The target was a gene transfer agent family protein from Paracoccaceae, possibly a single domain of it. Its site was a largely helical surface, with an exposed loop between helices and a second loop near the end of the chain.

Target sequence: MVNAYRGEVAIDVNGETQVMRLTLGALASLEARLESGSLVALVSRFEEGSFRAADLAVLISAGLGMEEDEVLRAEFGGGPMAAARAAAQLLKVTFALPEAEESQ

Starting antibody Fv: VH: QVQLVQSGAEVKKPGSSVKVSCKASGYTFTDFAMHWVRQAPGQGLEWIGWIQPEFGYTEYNEKFKGKATITADESTNTAYMELSSLRSEDTAVYYCARLLYETGEDYWGQGTLVTVSS VL: DIQMTQSPSTLSASVGDRVTITCRSSQSLKVGFLPAKLEWYQQKPGKAPKLLIYKVSNLASGVPARFSGSGSGTEFTLTISSLQPDDFATYYCFQLRFIPYTFGQGTKVEVK

In silico complex, binder last:
Amino acid sequence: MVNAYRGEVAIDVNGETQVMRLTLGALASLEARLESGSLVALVSRFEEGSFRAADLAVLISAGLGMEEDEVLRAEFGGGPMAAARAAAQLLKVTFALPEAEESQ
Amino acid sequence: QVQLVQSGAEVKKPGSSVKVSCKASGYTFTDFAMHWVRQAPGQGLEWIGWIQPEFGYTEYNEKFKGKATITADESTNTAYMELSSLRSEDTAVYYCARLLYETGEDYWGQGTLVTVSS
Amino acid sequence: DIQMTQSPSTLSASVGDRVTITCRSSQSLKVGFLPAKLEWYQQKPGKAPKLLIYKVSNLASGVPARFSGSGSGTEFTLTISSLQPDDFATYYCFQLRFIPYTFGQGTKVEVK
């Protein structure tokens, strides 16, 4: 069972439930993979819905410790929309991003 | 050249529904989110939600959940917003927009006036 | 929801005046290392909004240098250094950090 407090998000990959987490090592690798300021830009693209398949592959690769090419070839339970939802959730739980609040 | 062309003005009765279209050209439709924003007469702007067409992934302002349904048709490069159970307070100009914060780009449709009156 | 409050609501000015519009958010738009996400829009009657400023202080393409933005956290300012006839319009701030994204109520800049 996943624990969002620990930054964990479930994702179904190739018929198996896997757990994504952006560990300190994964974050370091992601920042090295991205150019200066690129992590902020990546988060921003997910927040505004302007992310693309390459963004999903980079983020899921970092979250699972899979190669990006392997991610691009994988079959995700629930299809690309489910993968996108899981990737977006991974960012939310990792950075403790606030969710929309109920009307006050 | 990026262009967003919206469907024409609508006059509707309370309780009915309306579907506003936004046809995109001049870019790869599936690469970018499409936003919907409304402006009631004499009032300010209000964000409704967006859709990422490649994935069918949407985010909504909670205020408009159950009122607005945002969809996209990749084969026609067209985004749609349907408003259900129309009330007079739904009278507004509705805009579609392709907004890109990281590069400071904005492209807006011309707006669609939806008037709800009995 | 994040409330964005602009001041003033209406501003009377003459060509050549320095105009300053303030926008305050009900909570900080900075989250950890993530910077504030804030834009300024101009809108004229019967027209769609037009982006002026993004990332708090960056001029959008084609926007004259007399426009500038500044701010951080909860308070943001749009400045027009020398008002031109084309600048009489309504101005909106827009935050994109928290869903739902919210506009300020608007500031109408009108001829004195």

Antibody residues are marked VH or VL and numbered sequentially along each chain. All structures were modelled, and every statement about binding is a prediction drawn from those models, with nothing measured. Each trial made one swap in the parent, meaning the best design up to that point.

The first trial was VL Phe33Ile, in CDR-L1, where the phenylalanine lay against target Leu39, Val40 and Phe95. The model gave the variant parity in affinity with the parent, which stayed in place. Isoleucine kept only the contact with Phe95, so a smaller hydrophobic side chain apparently sufficed on this nonpolar patch.

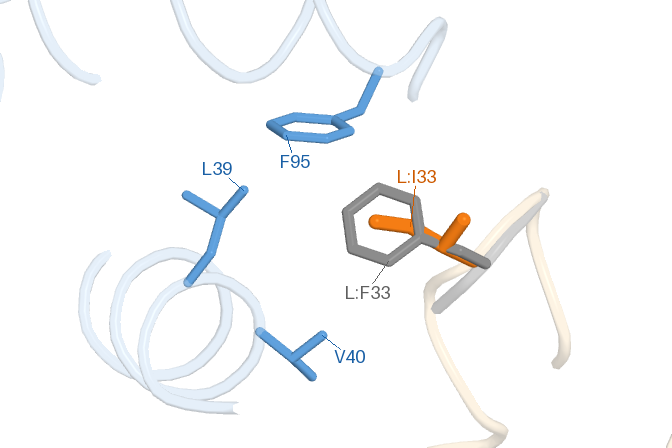
VL Phe33Ile beside target Leu39, Val40 and Phe95, with the old side chain gray, the new one orange and the target's residues blue. The close-ups each come from a single predicted structure, whose polar contacts are dashed; the text counts only contacts that most of the models share.

Next came VL Leu34Met, at the neighbouring position, whose leucine touched target Val40 and Val43. According to the prediction, the variant bound no differently from the parent, and the swap was dropped. Methionine reached the same valines, probably serving as an equivalent hydrophobic cover for that helix.

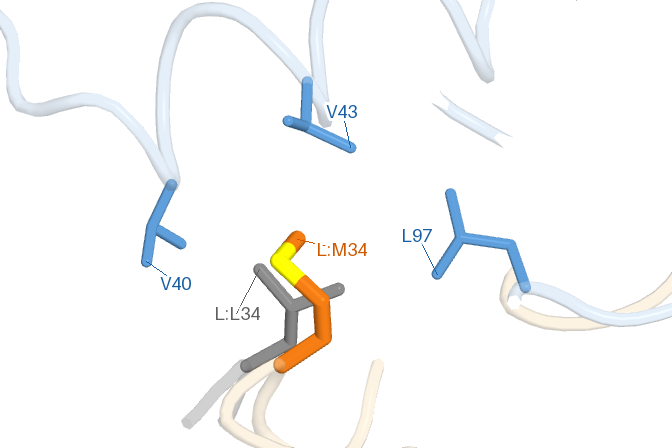
VL Leu34Met with target Val40, Val43 and Leu97.

VL Tyr101Phe removed a hydroxyl in CDR-L3, where the tyrosine had hydrogen-bonded to the backbone of target Glu47. The variant was predicted to bind more avidly, and it became the parent. The phenylalanine ring rested against target Glu48. A hydroxyl at an interface must shed water to make its bond, and this one may not have repaid that cost.

Elsewhere, VL Lys37 gained a hydrogen bond to the backbone of target Ser44, and VH Glu62 no longer sat near the like charge of target Glu102. Both shifts had also accompanied the neutral VL Leu34Met, making them poor explanations for the gain.

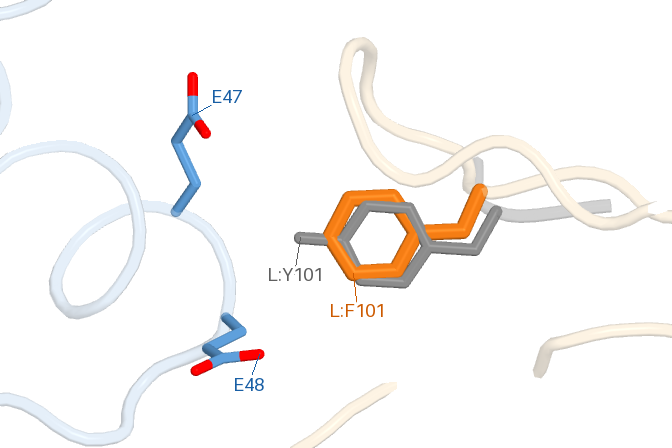
VL Tyr101Phe with target Glu47 and Glu48.

VH Ala33Ser changed a small CDR-H1 residue that sat against Gly49 in the target's exposed loop. With this swap, modelled binding was essentially unchanged, and alanine stayed. Serine preserved the Gly49 contact and added a hydrogen bond to the backbone of target Glu48. The new bond may simply have replaced one that the hydroxyl could make with water.

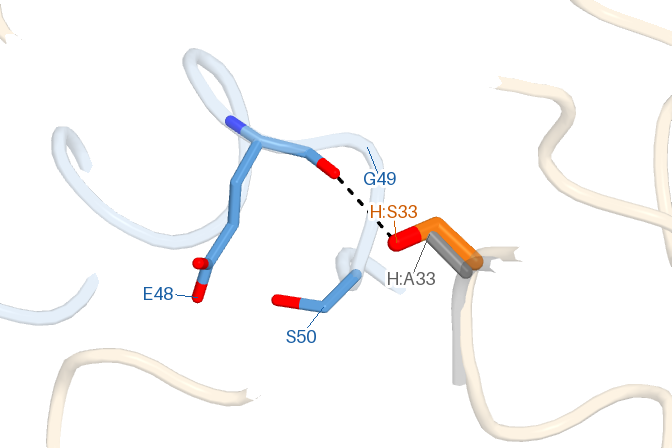
VH Ala33Ser with target Glu48, Gly49 and Ser50.

VH Ala33Leu put a larger, branched side chain in place of the same alanine facing target Gly49. The design ended up a far weaker binder in the prediction and was discarded. The model could not place it reliably on the target, so its contacts were unknown. Glycine lets a partner approach the backbone closely, and the gap probably had room for alanine or serine but not leucine.

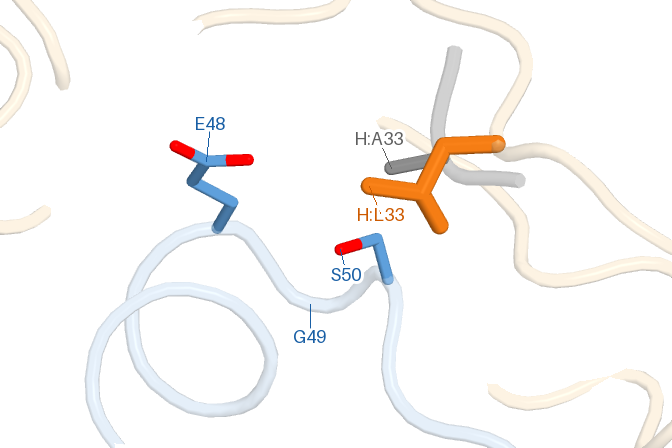
VH Ala33Leu with target Glu48, Gly49 and Ser50.

In CDR-H3, VH Glu102Pro replaced a glutamate that touched target Ala41 and Ser44 and hydrogen-bonded to the serine. The computed result was a loss in affinity, so the parent was retained. Proline made no lasting contact with the target. VL Lys37 gained a salt bridge to target Glu48, but VH His35 and VH Trp50 lost their hydrogen bonds to the backbone of target Glu48 and Glu47, respectively. Proline probably fell short of the helix, and its rigid ring may have disturbed the CDR as well.

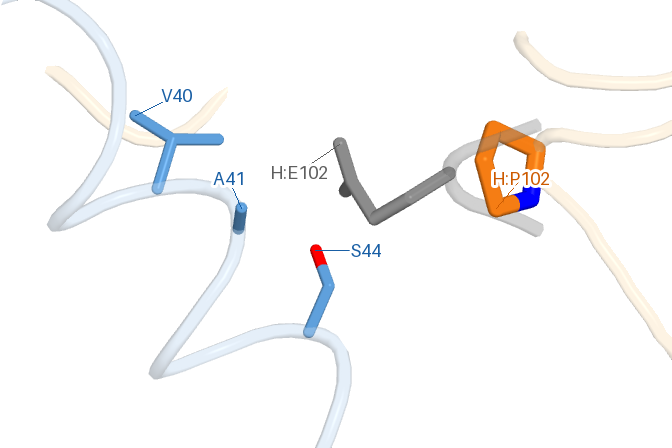
VH Glu102Pro with target Val40, Ala41 and Ser44.

VH Glu102Tyr exchanged that glutamate, with its hold on target Ala41 and Ser44, for an aromatic residue. The prediction had it binding no differently from the parent, and it was not kept. Tyrosine gave up the hydrogen bond but lay across target Val40, Ala41 and Ser44. This suggested that reaching the helix mattered more than carrying a negative charge.

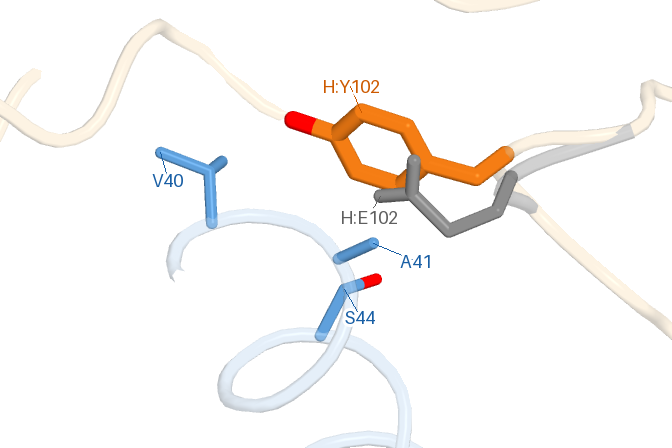
VH Glu102Tyr with target Val40, Ala41 and Ser44.

VL Phe33Ile was then tried on the parent carrying VL Phe101, again replacing the ring that touched target Leu39, Val40 and Phe95. The variant was expected to bind about as well as the parent, and phenylalanine remained. As before, isoleucine held on to Phe95 alone, which seemed to be enough.

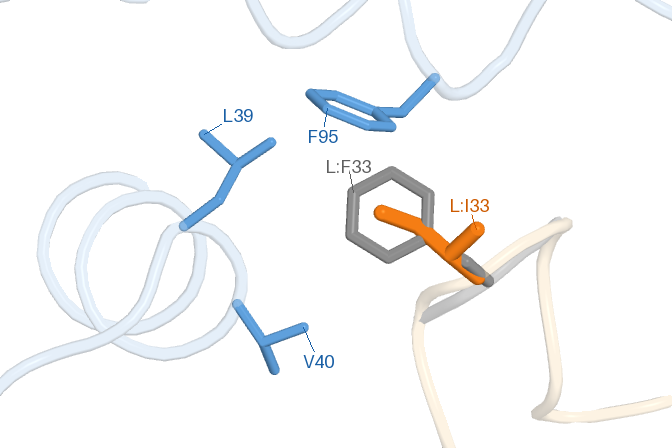
VL Phe33Ile with target Leu39, Val40 and Phe95.

VH Gln52Asn shortened a CDR-H2 side chain by one methylene. The glutamine had touched target Gly49 and hydrogen-bonded to the backbone of target Phe51. Predicted binding improved, and the swap was carried forward. Asparagine bonded to the backbone of both Gly49 and Phe51 and also rested against Phe51, while nearby VH Tyr57 gained contact with target Ala88. The shorter amide probably matched the spacing of the loop's backbone better and had less flexibility to lose on binding.

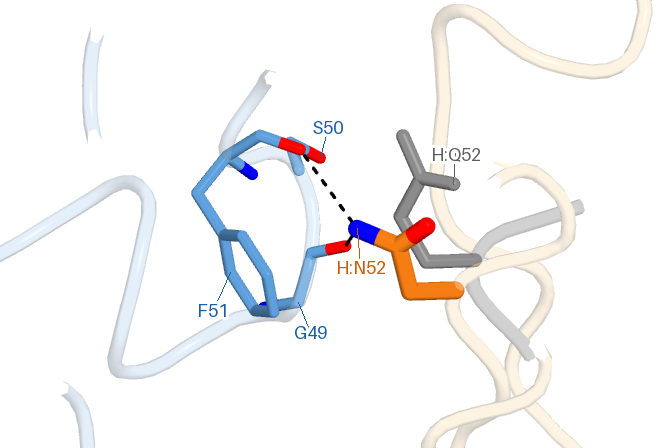
VH Gln52Asn with target Gly49, Ser50 and Phe51.

VH Asp31Glu lengthened an acidic CDR-H1 residue that lay against target Arg52 and formed a salt bridge with it. In the model, the variant bound just like the parent, so aspartate stayed. Glutamate made the same interactions, presumably because a long, flexible arginine can meet a carboxylate at either distance.

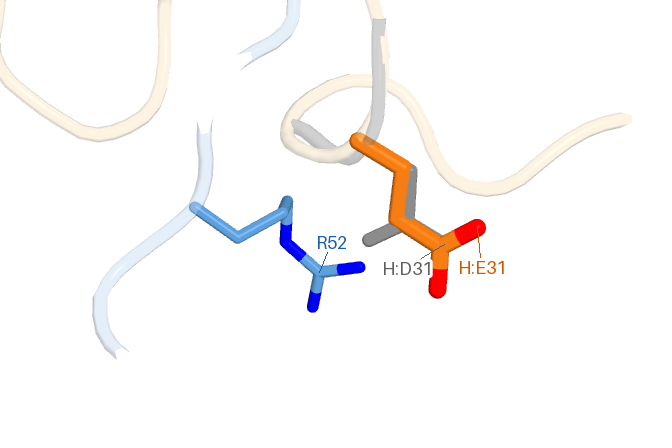
VH Asp31Glu with target Arg52.

VH Glu102Gly removed the side chain that touched target Ala41 and hydrogen-bonded to target Ser44. The variant showed a predicted loss in affinity and was set aside. Glycine had no consistent contact with the target, and VL Lys37 lost its hydrogen bonds to Ser44 while gaining a salt bridge to target Glu48. Flexible glycine and rigid proline had both fared poorly where tyrosine had not, which pointed to their shared inability to reach the helix.

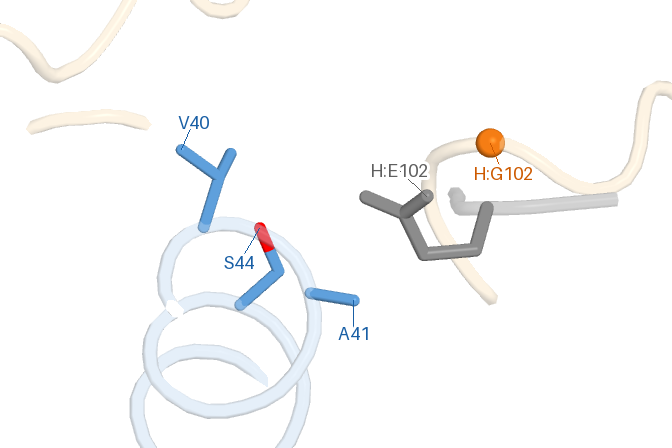
VH Glu102Gly with target Val40, Ala41 and Ser44.

VH Tyr57Met altered a CDR-H2 residue whose ring touched target Phe51, Ala84, Arg85 and Ala88. According to the prediction, this variant bound better, and it became the new parent. Methionine retained Phe51, Ala84 and Arg85 but lost Ala88, so the contacts alone did not explain the gain. A flexible, nonpolar chain may have settled between the loop and the helix more comfortably than a rigid ring bearing a hydroxyl.

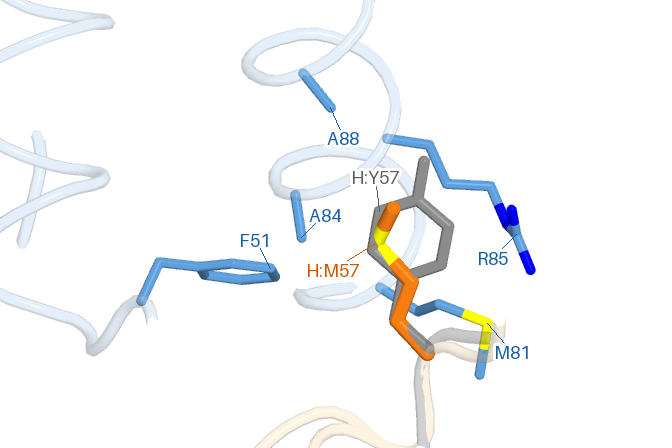
VH Tyr57Met with target Phe51, Met81, Ala84, Arg85 and Ala88.

VH Glu102Tyr was repeated on this parent, where the glutamate still met target Ala41 and Ser44. The model had it binding about as well as the parent, and glutamate was retained. Tyrosine again covered target Val40, Ala41 and Ser44, plausibly making up for the missing hydrogen bond. VL Lys37 lost its bond to the Ser44 backbone and gained a salt bridge to target Glu48, with no evident net effect.

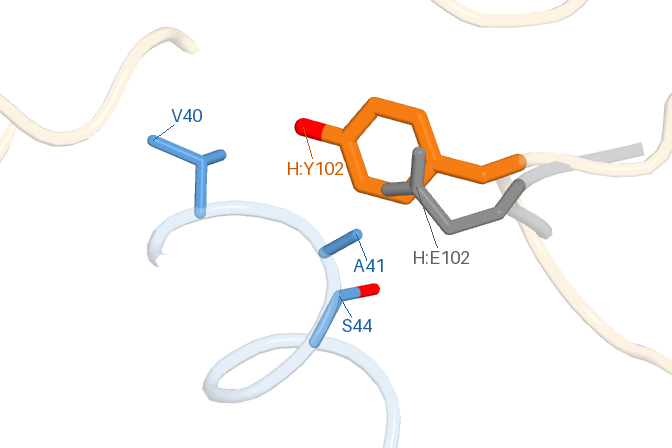
VH Glu102Tyr with target Val40, Ala41 and Ser44.

VL Lys37Tyr replaced a CDR-L1 lysine that formed a salt bridge with target Glu47 and hydrogen-bonded to both the side chain and the backbone of target Ser44. Computed binding was greatly weakened, and lysine stayed. Tyrosine still touched and bonded to Ser44, but the salt bridge and the backbone bond were gone. VH His35 and VH Tyr101 also lost their hydrogen bonds to target Glu48. The likely cause was the removal of a positive charge beside the target's adjacent glutamates, perhaps compounded by a bulky ring unsettling the surrounding bonds.

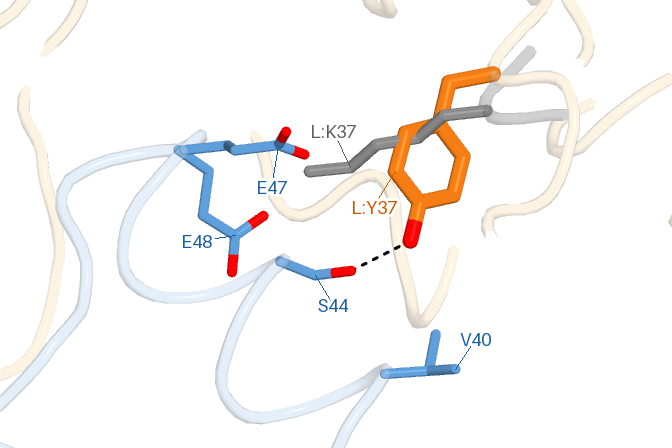
VL Lys37Tyr with target Val40, Ser44, Glu47 and Glu48.

VL Phe33Ile returned on the current parent, whose phenylalanine still lay against target Leu39, Val40 and Phe95. The variant came out as a predicted match for the parent and was not adopted. Isoleucine once more touched only Phe95. The same result on different parents suggested that the ring's extra reach added little.

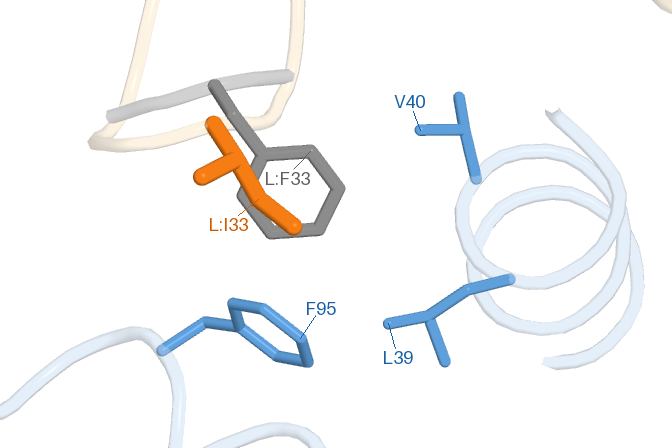
VL Phe33Ile with target Leu39, Val40 and Phe95.

VL Val31Ile enlarged a CDR-L1 residue that, in this parent, touched Leu97 in the loop near the end of the target. The modelled affinity was on a par with the parent's, so valine remained. Isoleucine only grazed target Phe95, Leu97 and Pro98, and its added carbon apparently found no pocket to fill.

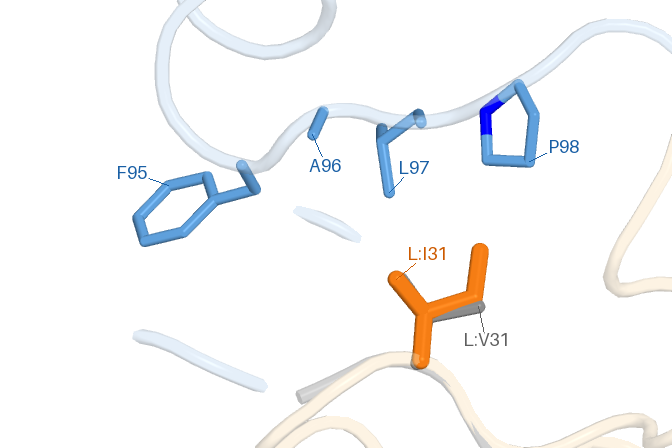
VL Val31Ile with target Phe95, Ala96, Leu97 and Pro98.

VL Val31Leu offered a differently branched replacement for the valine beside target Leu97. It was predicted to bind no differently from the parent and was also dropped. Leucine made only a glancing contact with target Phe95. Since valine, isoleucine and leucine fared alike despite differing contacts, the position probably contributed little.

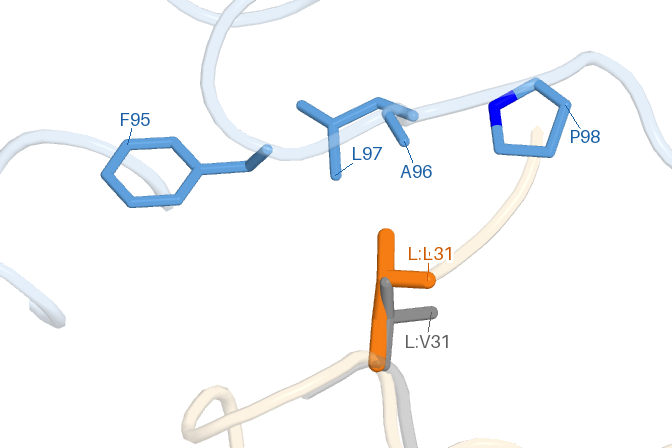
VL Val31Leu with target Phe95, Ala96, Leu97 and Pro98.

VH Glu54Asp shortened a CDR-H2 residue that just brushed target Phe51, Arg52 and Ala53. The variant was expected to bind about as well as the parent, which was kept. Aspartate had no persistent contact with the target, while neighbouring VH Phe55 gained one with target Ala84. The glutamate had probably been too loosely engaged for its shortening to matter.

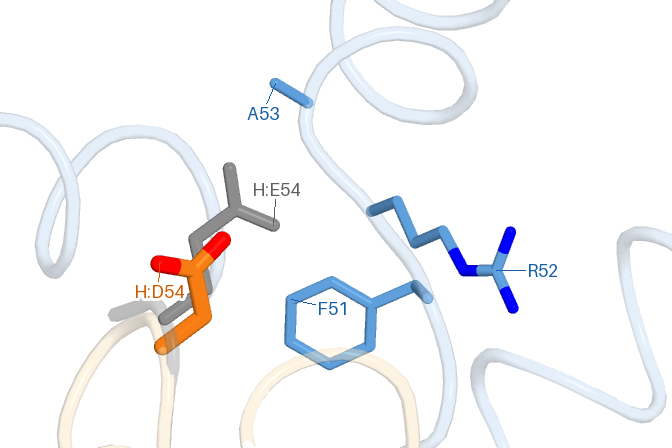
VH Glu54Asp with target Phe51, Arg52 and Ala53.

The best design overall combined VH Gln52Asn/Tyr57Met with VL Tyr101Phe. It was predicted to bind far better than the starting antibody, and its interface was modelled with confidence.

Final antibody Fv: VH: QVQLVQSGAEVKKPGSSVKVSCKASGYTFTDFAMHWVRQAPGQGLEWIGWINPEFGMTEYNEKFKGKATITADESTNTAYMELSSLRSEDTAVYYCARLLYETGEDYWGQGTLVTVSS VL: DIQMTQSPSTLSASVGDRVTITCRSSQSLKVGFLPAKLEWYQQKPGKAPKLLIYKVSNLASGVPARFSGSGSGTEFTLTISSLQPDDFATYYCFQLRFIPFTFGQGTKVEVK

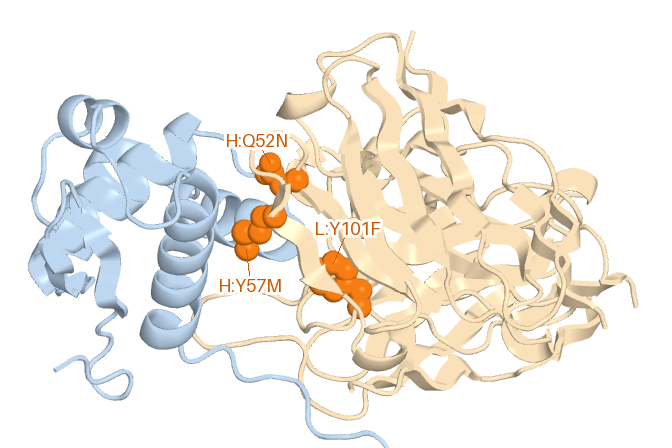
The whole final complex, with the target pale blue, the antibody pale orange and the side chains that differ from the start shown as orange spheres.

The predictions favored a binder that fitted closely around the target's stretch from Ser44 to Arg52. On its acidic side, they favored a positive charge at VL Lys37 facing target Glu47, and phenylalanine over tyrosine at VL position 101 beside target Glu48. Along the loop's backbone, they favored a short amide at VH position 52 and a small residue, alanine or serine, at VH position 33. Methionine at VH position 57 suited the surface formed by target Phe51, Ala84 and Arg85. VH position 102 appeared to need a side chain that reached target Ala41 and Ser44, as glutamate and tyrosine did.

Either acid served at VH position 31 opposite target Arg52, and the hydrophobic swaps tried at VL positions 31, 33 and 34 made little predicted difference. VH His35, VH Trp50, VH Phe55, VH Tyr101, VL Pro35 and VL Arg97 also formed part of the final interface but were never varied, so their preferences remained open. The predictions argued against bulk at VH position 33, proline or glycine at VH position 102, and trading the charge of VL Lys37 for an aromatic ring.